The target was the class Ib ribonucleoside-diphosphate reductase assembly flavoprotein NrdI, from Leptotrichiaceae.

Target sequence: MKSKIRIYYDSLTGNVERFIRKLKGKDELEFVKISSKTVLEKEGHLVTFTTGFGNIPKTTLEFLKNNDNYLKIKTVCSSGNMNWGSNFAKAGSLIQNQFNIKYIYRFELSGTLNDVEEYLNRIKIFESEGVKIDEVDLFK

Starting binder sequence: MSEDEEIKELLKKLIEGLLTIAVKNRKNENIVEGASIAIDAIQNYAVSRFGRKWVKEQHKYFSNLIEELMKQ

Predicted complex (target, then binder):
């Protein structure tokens, strides 16, 4: 019996929630919405969003620091909004730099079905090959 | 002007105003966050009504606007 791939997520405006909803039913995945007080016992992948001029959401940042949760996060994916220009989806880059977590994908708003398929493919490759995902284009 | 064109212009003006508010208040994280949430909601509506292609076509205008506002 295979263990499920754990997906942790943070959502404020519903964009990430809607992206997660599109992932449900596609594979052996399980989902946990995080809070600032969540304490992880299982490794997994994080989907979060970007605020304003490219900031990590406060809840996501507190979560990553809480009980060193960041040590159990394998990859991060971030939503963004292209209207912010160069700050689009910058939370993923900040998380990668600050916590040494691989920034594996980004999408705009709630994402397309192609974004969902691409994200799923990248986390499956990561689970089978680990850090070799470095050569995969972050952007589509 | 058609109804669609009127709504498109209204949506652009709303986003422009919210970006302006965010830039002028960029040290106040609550104001910036509120503007960000509102822009996301407006753009989700715009995608629903006019499609992702039209929304993407507006991105250069808004990113140039941010650059100009930051110079002030």
């Amino acid at each position: 019996m295979k263990s499920k791939i754990r997906i942790y997520y943070d959502s404020l405006t519903g964009n990430v929630e809607r992206f997660i909803r599109k992932l449900k039913g596609k594979d052996e995945l399980e989902f946990v919405k995080i809070s600032s007080k969540t304490v992880l016992e299982k490794e997994g992948h994080l989907v979060t969003f970007t605020t304003g001029f490219g900031n990590i959401p406060k809840t996501t940042l507190e979560f990553l620091k809480n009980n060193d949760n960041y040590l159990k996060i394998k990859t991060v994916c971030s939503s963004g909004n292209m209207n912010w220009g160069s700050n689009f989806a910058k939370a993923g880059s900040l998380i990668q730099n600050q916590f040494n977590i691989k920034y594996i994908y980004r999408f705009e708003l709630s994402g397309t079905l192609n974004d969902v398929e691409e994200y799923l493919n990248r986390i499956k490759i990561f689970e089978s090959e680990g850090v070799k995902i470095d050569e995969v284009d972050l952007f589509k | 002007m058609s109804e669609d064109e009127e709504i498109k212009e209204l949506l652009k003006k709303l986003i422009e105003g919210l970006l302006t508010i965010a830039v002028k208040n960029r040290k106040n994280e609550n104001i910036v966050e509120g503007a960000s949430i509102a822009i996301d909601a407006i753009q989700n509506y715009a995608v629903s009504r006019f499609g992702r292609k039209w929304v993407k076509e507006q991105h250069k205008y808004f990113s140039n606007l941010i650059e100009e506002l930051m110079k002030q």

No experimental measurements were used, so all structures and binding effects here are computational predictions.

The first design changed the binder's serine 36 to methionine and lysine 56 to arginine. Ser36, on helix 2, had hydrogen bonded to the backbone of target Gly52, while Lys56, on helix 3, only grazed target Glu108. Set against the starting binder, the variant was predicted to bind better, and it became the template, the design on which further changes were made. Met36 lay against target Phe49 and Thr51, and Arg56 formed a salt bridge with Glu108. Either the added nonpolar surface or the charge pairing could have been responsible.

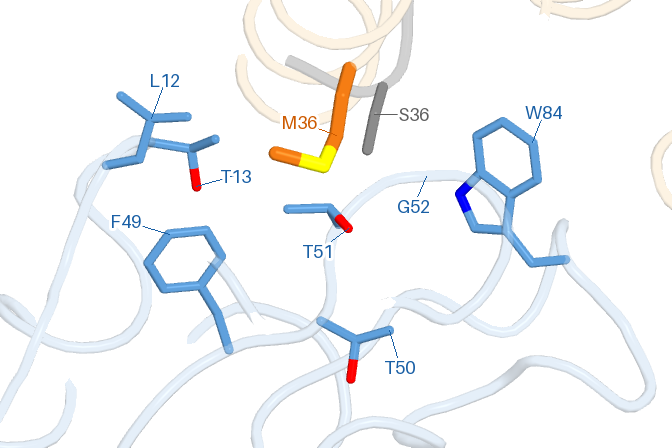
Serine 36 to methionine near target Phe49, Thr51 and Gly52, with the old side chain gray, the new one orange and target residues blue. Here and below, any dashes link polar atoms that lie close in one sampled model; the description keeps to bonds found in a majority of the models.

The next design combined arginine 26 to glutamate with isoleucine 66 to aspartate. Arg26, in a loop, had rested on target Phe53, and Ile66, on helix 3, on target Trp84. The variant showed greatly reduced predicted binding and was dropped. No reliable pose emerged, so there were no new contacts to read. Carboxylates are generally poor partners for aromatic faces, but the blame could not be assigned to either change.

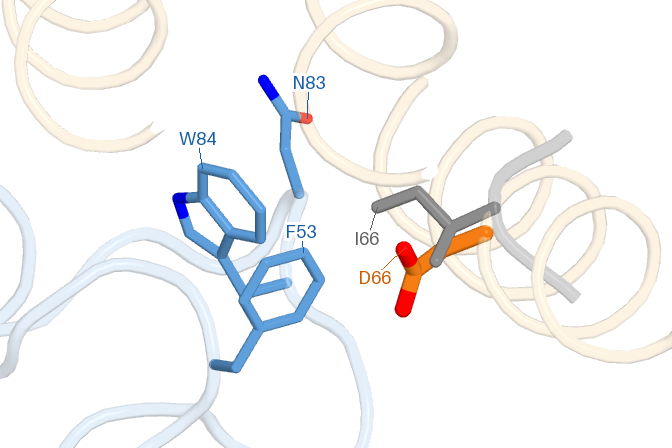
Isoleucine 66 to aspartate, with target Phe53, Asn83 and Trp84.

Glutamine 43 to glycine was then paired with phenylalanine 62 to isoleucine. Gln43, on helix 2, had hydrogen bonded to target Asn81 and Asn83, and Phe62, on helix 3, had leaned on the same Asn83. The computed effect on binding was unfavorable, and the template stood. Ile62 still reached Asn83, but Gly43 merely brushed target Leu109. The missing hydrogen bonds were a plausible cause, as was glycine's weak preference for helices, though the smaller side chain at 62 may also have contributed.

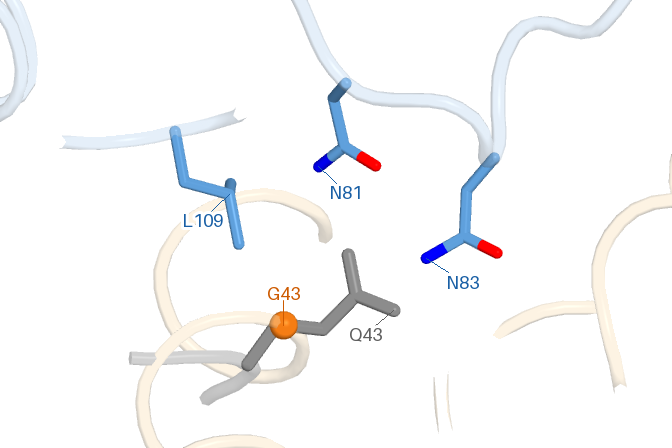
Glutamine 43 to glycine, with target Asn81, Asn83 and Leu109.

Aspartate 40 to isoleucine was tried alone. From helix 2, Asp40 had hydrogen bonded to target Thr13, Asn15 and Asn81. In terms of predicted binding, this was a step backward from the template. Ile40 kept van der Waals contact with Thr13 but could make none of those bonds, and the binder's Gln43 also lost its bond to target Asn83. This polar patch apparently needed a hydrogen-bond acceptor more than it needed hydrophobic bulk.

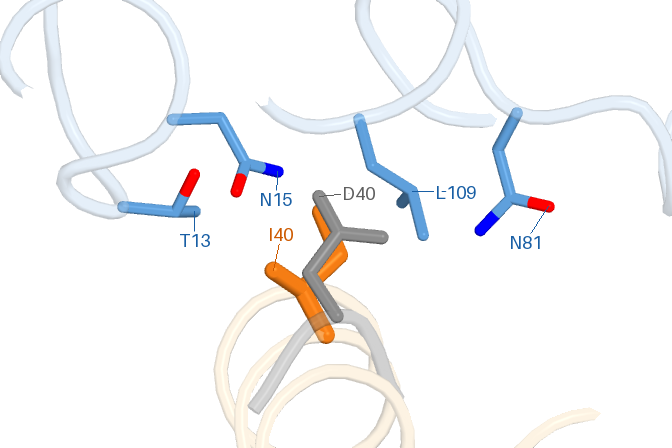
Aspartate 40 to isoleucine, with target Thr13, Asn15 and Asn81.

Another design changed isoleucine 37 to methionine and histidine 59 to arginine. Ile37, on helix 2, had touched target Leu12 and Thr13, while His59, on helix 3, lay against target Met82 and hydrogen bonded to target Glu108. Modelled against the target, the variant lost affinity and was set aside. Both new residues kept the same partners, and Arg59 even made a salt bridge with Glu108. The binder's Arg52 now sat near the like charge of target Lys22, but otherwise the contacts offered little explanation.

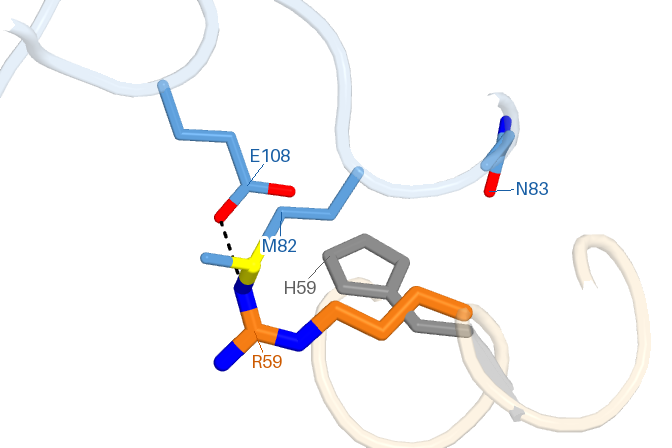
Histidine 59 to arginine, with target Met82, Asn83 and Glu108.

Alanine 22 to valine came next, together with histidine 59 to methionine. Ala22, on helix 1, had contacted only target Phe53, and His59 had its contacts with target Met82 and Glu108. In short, better binding was expected, and this became the template. Val22 reached both Phe53 and target Trp84, while Met59 gave up the hydrogen bond and settled against Met82, Glu108 and target Leu109. The branched valine plausibly filled the space by the aromatic rings better, though this design could not separate the two changes.

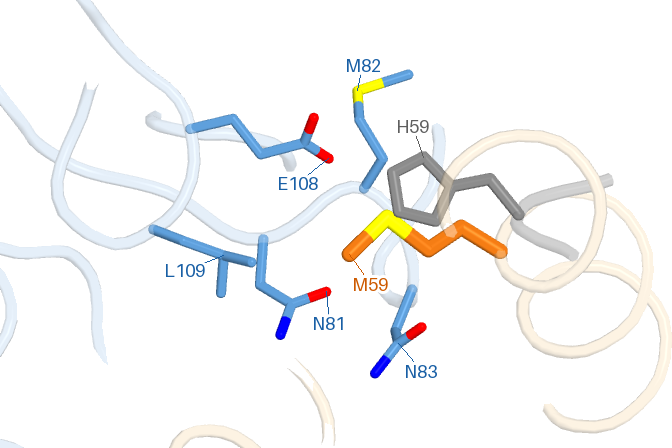
Histidine 59 to methionine, with target Met82, Glu108 and Leu109.

The same position was then changed again, methionine 59 to serine, replacing the long side chain that spanned target Met82, Glu108 and Leu109. Compared with the template, its predicted binding was superior, and the serine was carried forward. Ser59 still touched Met82 and added a hydrogen bond to target Asn83. Nearby, the binder's Arg52 gained a salt bridge and a backbone hydrogen bond with Glu108, and its Arg56 came to rest on Met82. A small polar residue probably both satisfied Asn83 and left room for the arginines.

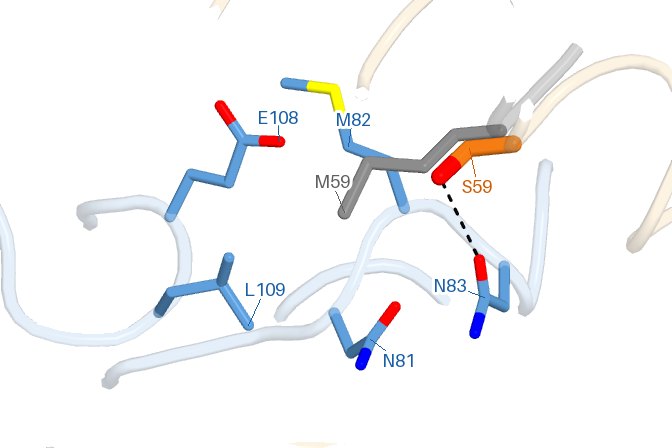
Methionine 59 to serine, with target Met82, Asn83, Glu108 and Leu109.

Isoleucine 66 to leucine swapped one isomer for another at a position that now touched target Asn83 as well as Trp84. The variant showed sharply reduced binding in the prediction and was not kept. Leu66 stayed on Trp84 but no longer met Asn83. Since size and hydrophobicity were essentially the same, shape was the likely issue, with isoleucine's branch close to the backbone fitting this loop more closely.

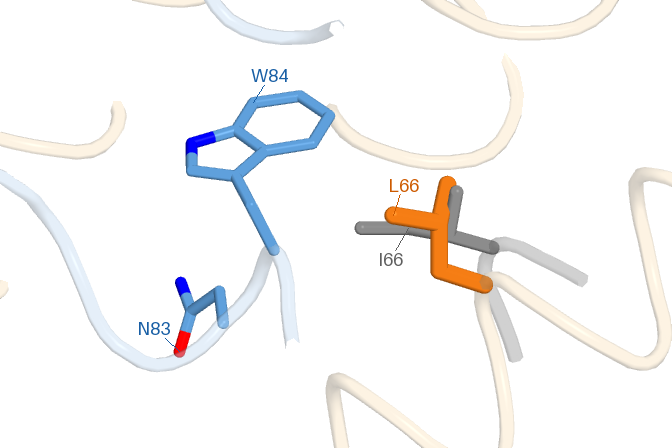
Isoleucine 66 to leucine, with target Asn83 and Trp84.

Phenylalanine 62 to tyrosine added a hydroxyl to the ring lying against target Asn83. The computed effect on binding was about nil, so the template kept its phenylalanine. Tyr62 made the same contact and found no new hydrogen bond across the interface. The ring seemed to do the work, with the hydroxyl simply tolerated.

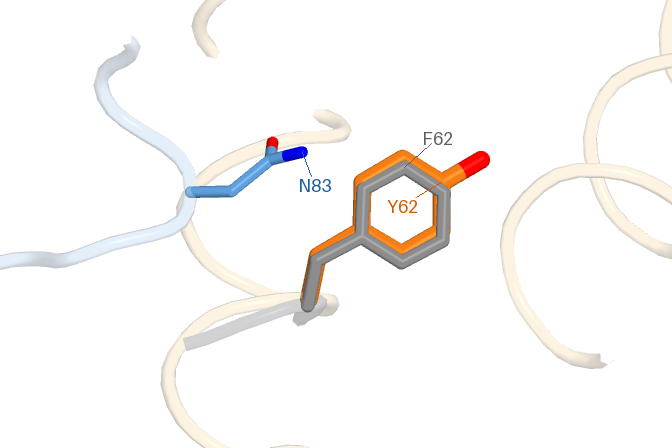
Phenylalanine 62 to tyrosine, with target Asn83.

A further design made two changes on helix 2, alanine 35 to serine and glutamine 43 to serine. Ala35 had no consistent contact with the target, whereas Gln43 bridged target Asn81 and Asn83. For predicted binding, the pair was a step down from the template. Ser35 stayed clear of the target, and Ser43 touched target Leu109 and bonded only to Asn81. The binder's Ser59 and Asn44 also lost their bonds to target Asn83 and Ser110, respectively. The shorter side chain at 43 may have unsettled the surrounding network, though it was not tested alone here.

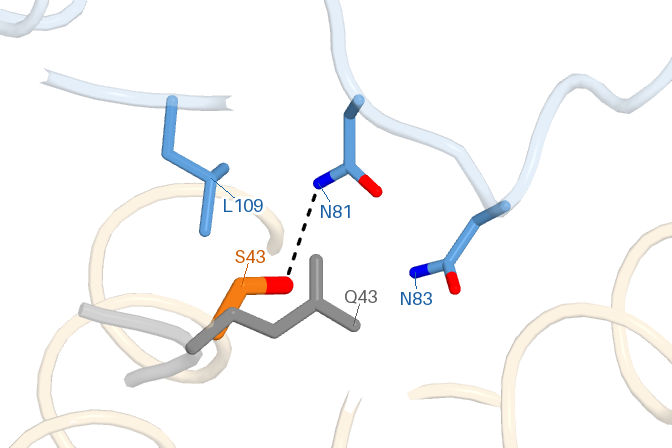
Glutamine 43 to serine, with target Asn81, Asn83 and Leu109.

Phenylalanine 62 to glycine removed the side chain that covered target Asn83. Evaluated against the target, the variant had lower predicted affinity and was discarded. Gly62 scarcely reached Asn83, and although the binder's Leu19 and Ser59 now pressed against that residue, Ser59 lost its hydrogen bond to it. Given that tyrosine was tolerated, the ring probably supported this polar contact, and glycine may also have loosened helix 3.

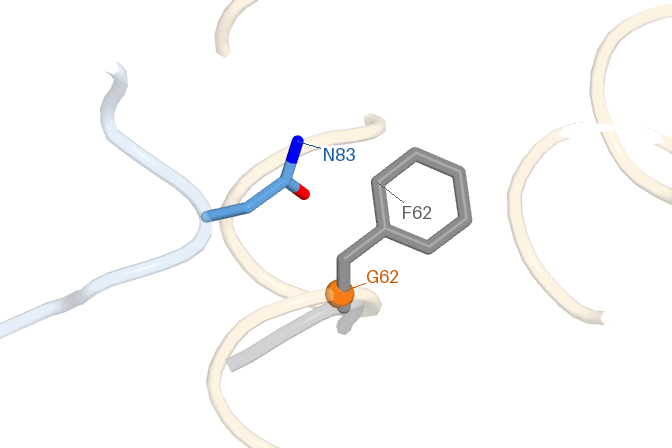
Phenylalanine 62 to glycine, with target Asn83.

Glutamate 6 to lysine was then combined with phenylalanine 62 to glycine. Glu6, on helix 1, had no lasting contact with the target, and Phe62 sat on target Asn83. The short answer was likely worse binding, leaving the template in place. Lys6 found no partner on the target, and the contacts shifted just as they had with the glycine alone. The charge reversal therefore appeared to matter little.

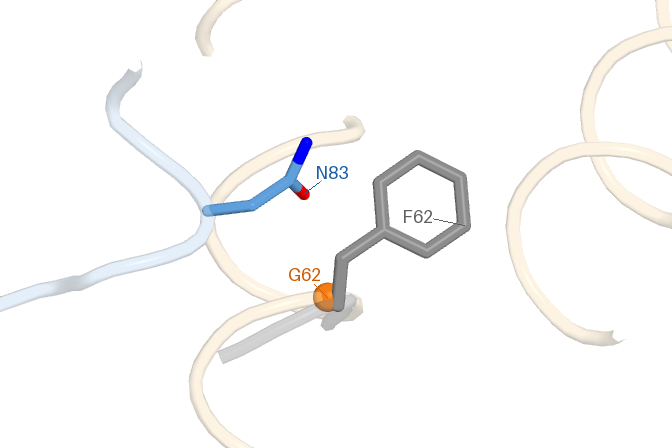
Phenylalanine 62 to glycine, from the design that also had glutamate 6 to lysine, with target Asn83.

Glutamine 43 to serine was next made by itself, shortening the side chain that linked target Asn81 and Asn83. Set beside the template, it was predicted to be far inferior in binding. Here Ser43 bonded to both asparagines and touched target Leu109, so its own contacts did not explain the drop. However, the binder's Asn44 and Ser59 again lost their hydrogen bonds to target Ser110 and Asn83. Glutamine's length may have let it make its bonds at a spacing that also suited its neighbors.

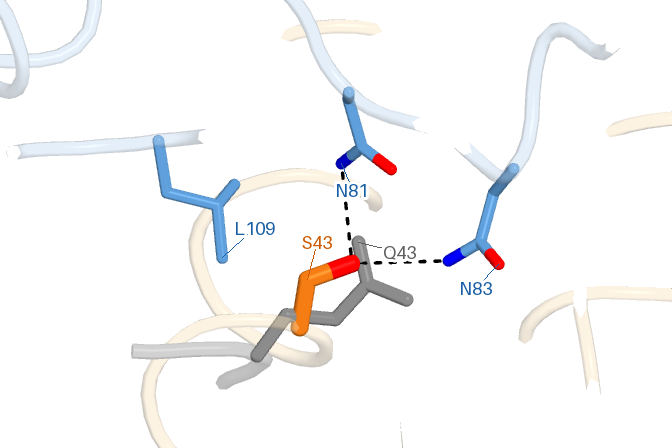
Glutamine 43 to serine as a single change, with target Asn81, Asn83 and Leu109.

Valine 22 to alanine was tried with isoleucine 66 to leucine. Val22 had contacted target Phe53 and Trp84, and Ile66 target Asn83 and Trp84. The variant showed much weaker modelled binding, and neither change was kept. Ala22 retained only Phe53 and Leu66 only Trp84, while the binder's Arg52 lost its salt bridge to target Glu108. The fit around the tryptophan loop had presumably loosened, although the leucine alone had already caused a large predicted loss.

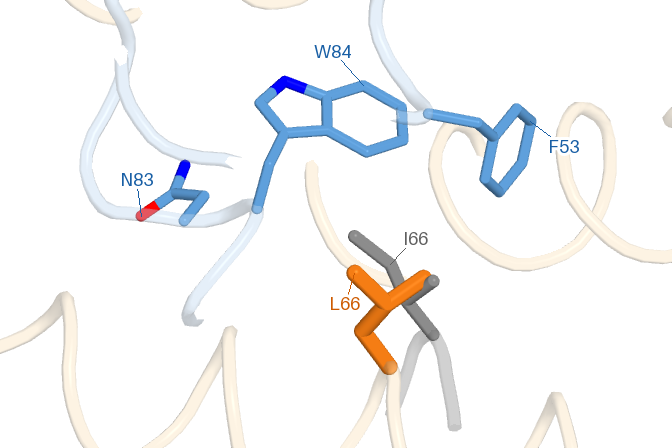
Isoleucine 66 to leucine, from the design that also had valine 22 to alanine, with target Phe53, Asn83 and Trp84.

Valine 22 to alanine was also made alone, trimming the side chain that met target Phe53 and Trp84. Its computed effect on binding was strongly unfavorable, and the valine stayed. Ala22 lost Trp84 and hardly touched Phe53. Farther away, the binder's Arg52 lost its salt bridge with target Glu108, and its Ser59 the bond to target Asn83. Valine thus seemed to help seat the whole binder, which suggested that it had contributed to the earlier gain alongside Met59.

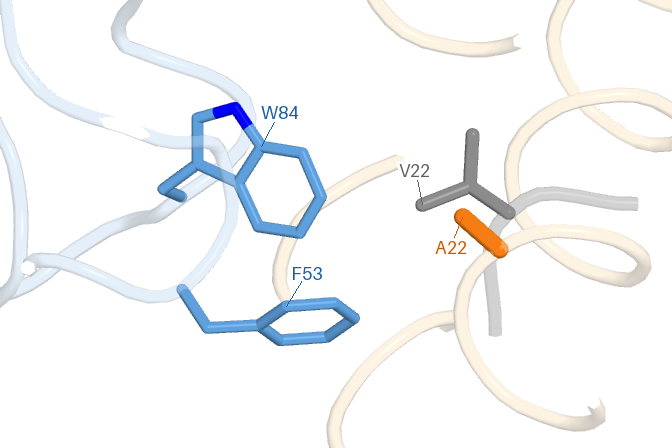
Valine 22 to alanine, with target Phe53 and Trp84.

Glutamate 29 to proline was paired with glutamine 43 to serine. Glu29, early in helix 2, had made no regular contact with the target, while Gln43 held target Asn81 and Asn83. In predicted binding, this design fell behind the template. Pro29 remained out of contact, and Ser43 touched target Leu109 but lost Asn83, with the binder's Asn44 and Ser59 again losing hydrogen bonds. The serine was the likely cause, though the contacts did not show why both paired versions suffered less than the single change.

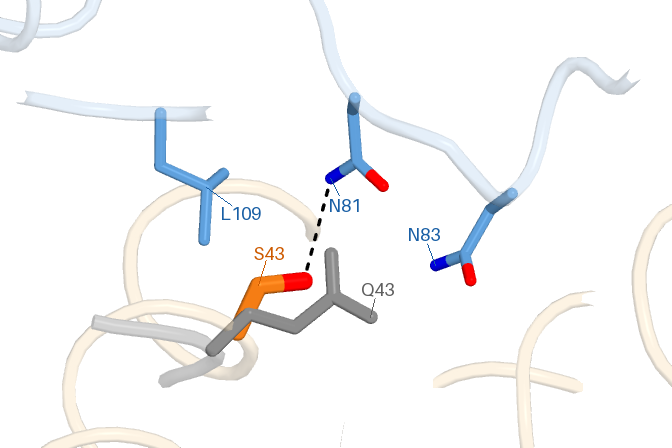
Glutamine 43 to serine, from the design that also had glutamate 29 to proline, with target Asn81, Asn83 and Leu109.

The best design overall was therefore the template with alanine 22 to valine, serine 36 to methionine, lysine 56 to arginine and histidine 59 to serine. It had a confidently modelled interface and was predicted to bind far better than the starting binder.

Final binder sequence: MSEDEEIKELLKKLIEGLLTIVVKNRKNENIVEGAMIAIDAIQNYAVSRFGRKWVREQSKYFSNLIEELMKQ

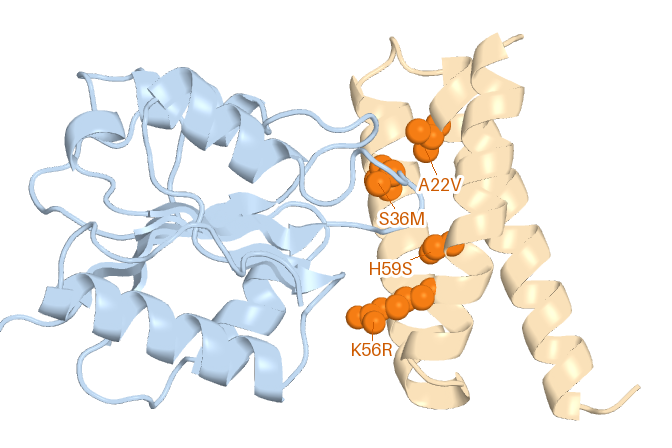
The whole final complex, with the target pale blue, the binder pale orange and the side chains that differ from the start as orange spheres.

The predictions favored close nonpolar packing around the target's Phe53 and Trp84. The binder's Val22 and Ile66 were the clearest examples, supported by Met36, which ended up against target Gly52 and Trp84. Along the target's polar loops, they favored Asp40 bonding to target Thr13, Asn15 and Asn81, the full reach of Gln43, a small hydrogen-bonding serine at 59, and an aromatic ring at 62 over target Asn83. The binder's Arg52 and Arg56 supplied positive charge for target Glu108, though neither was tested alone.

The predictions disfavored alanine at binder position 22, leucine at 66, a hydrophobic replacement at 40, a shortened side chain at 43 and glycine at 62, as well as acidic residues placed together at 26 and 66, facing the target's aromatic rings.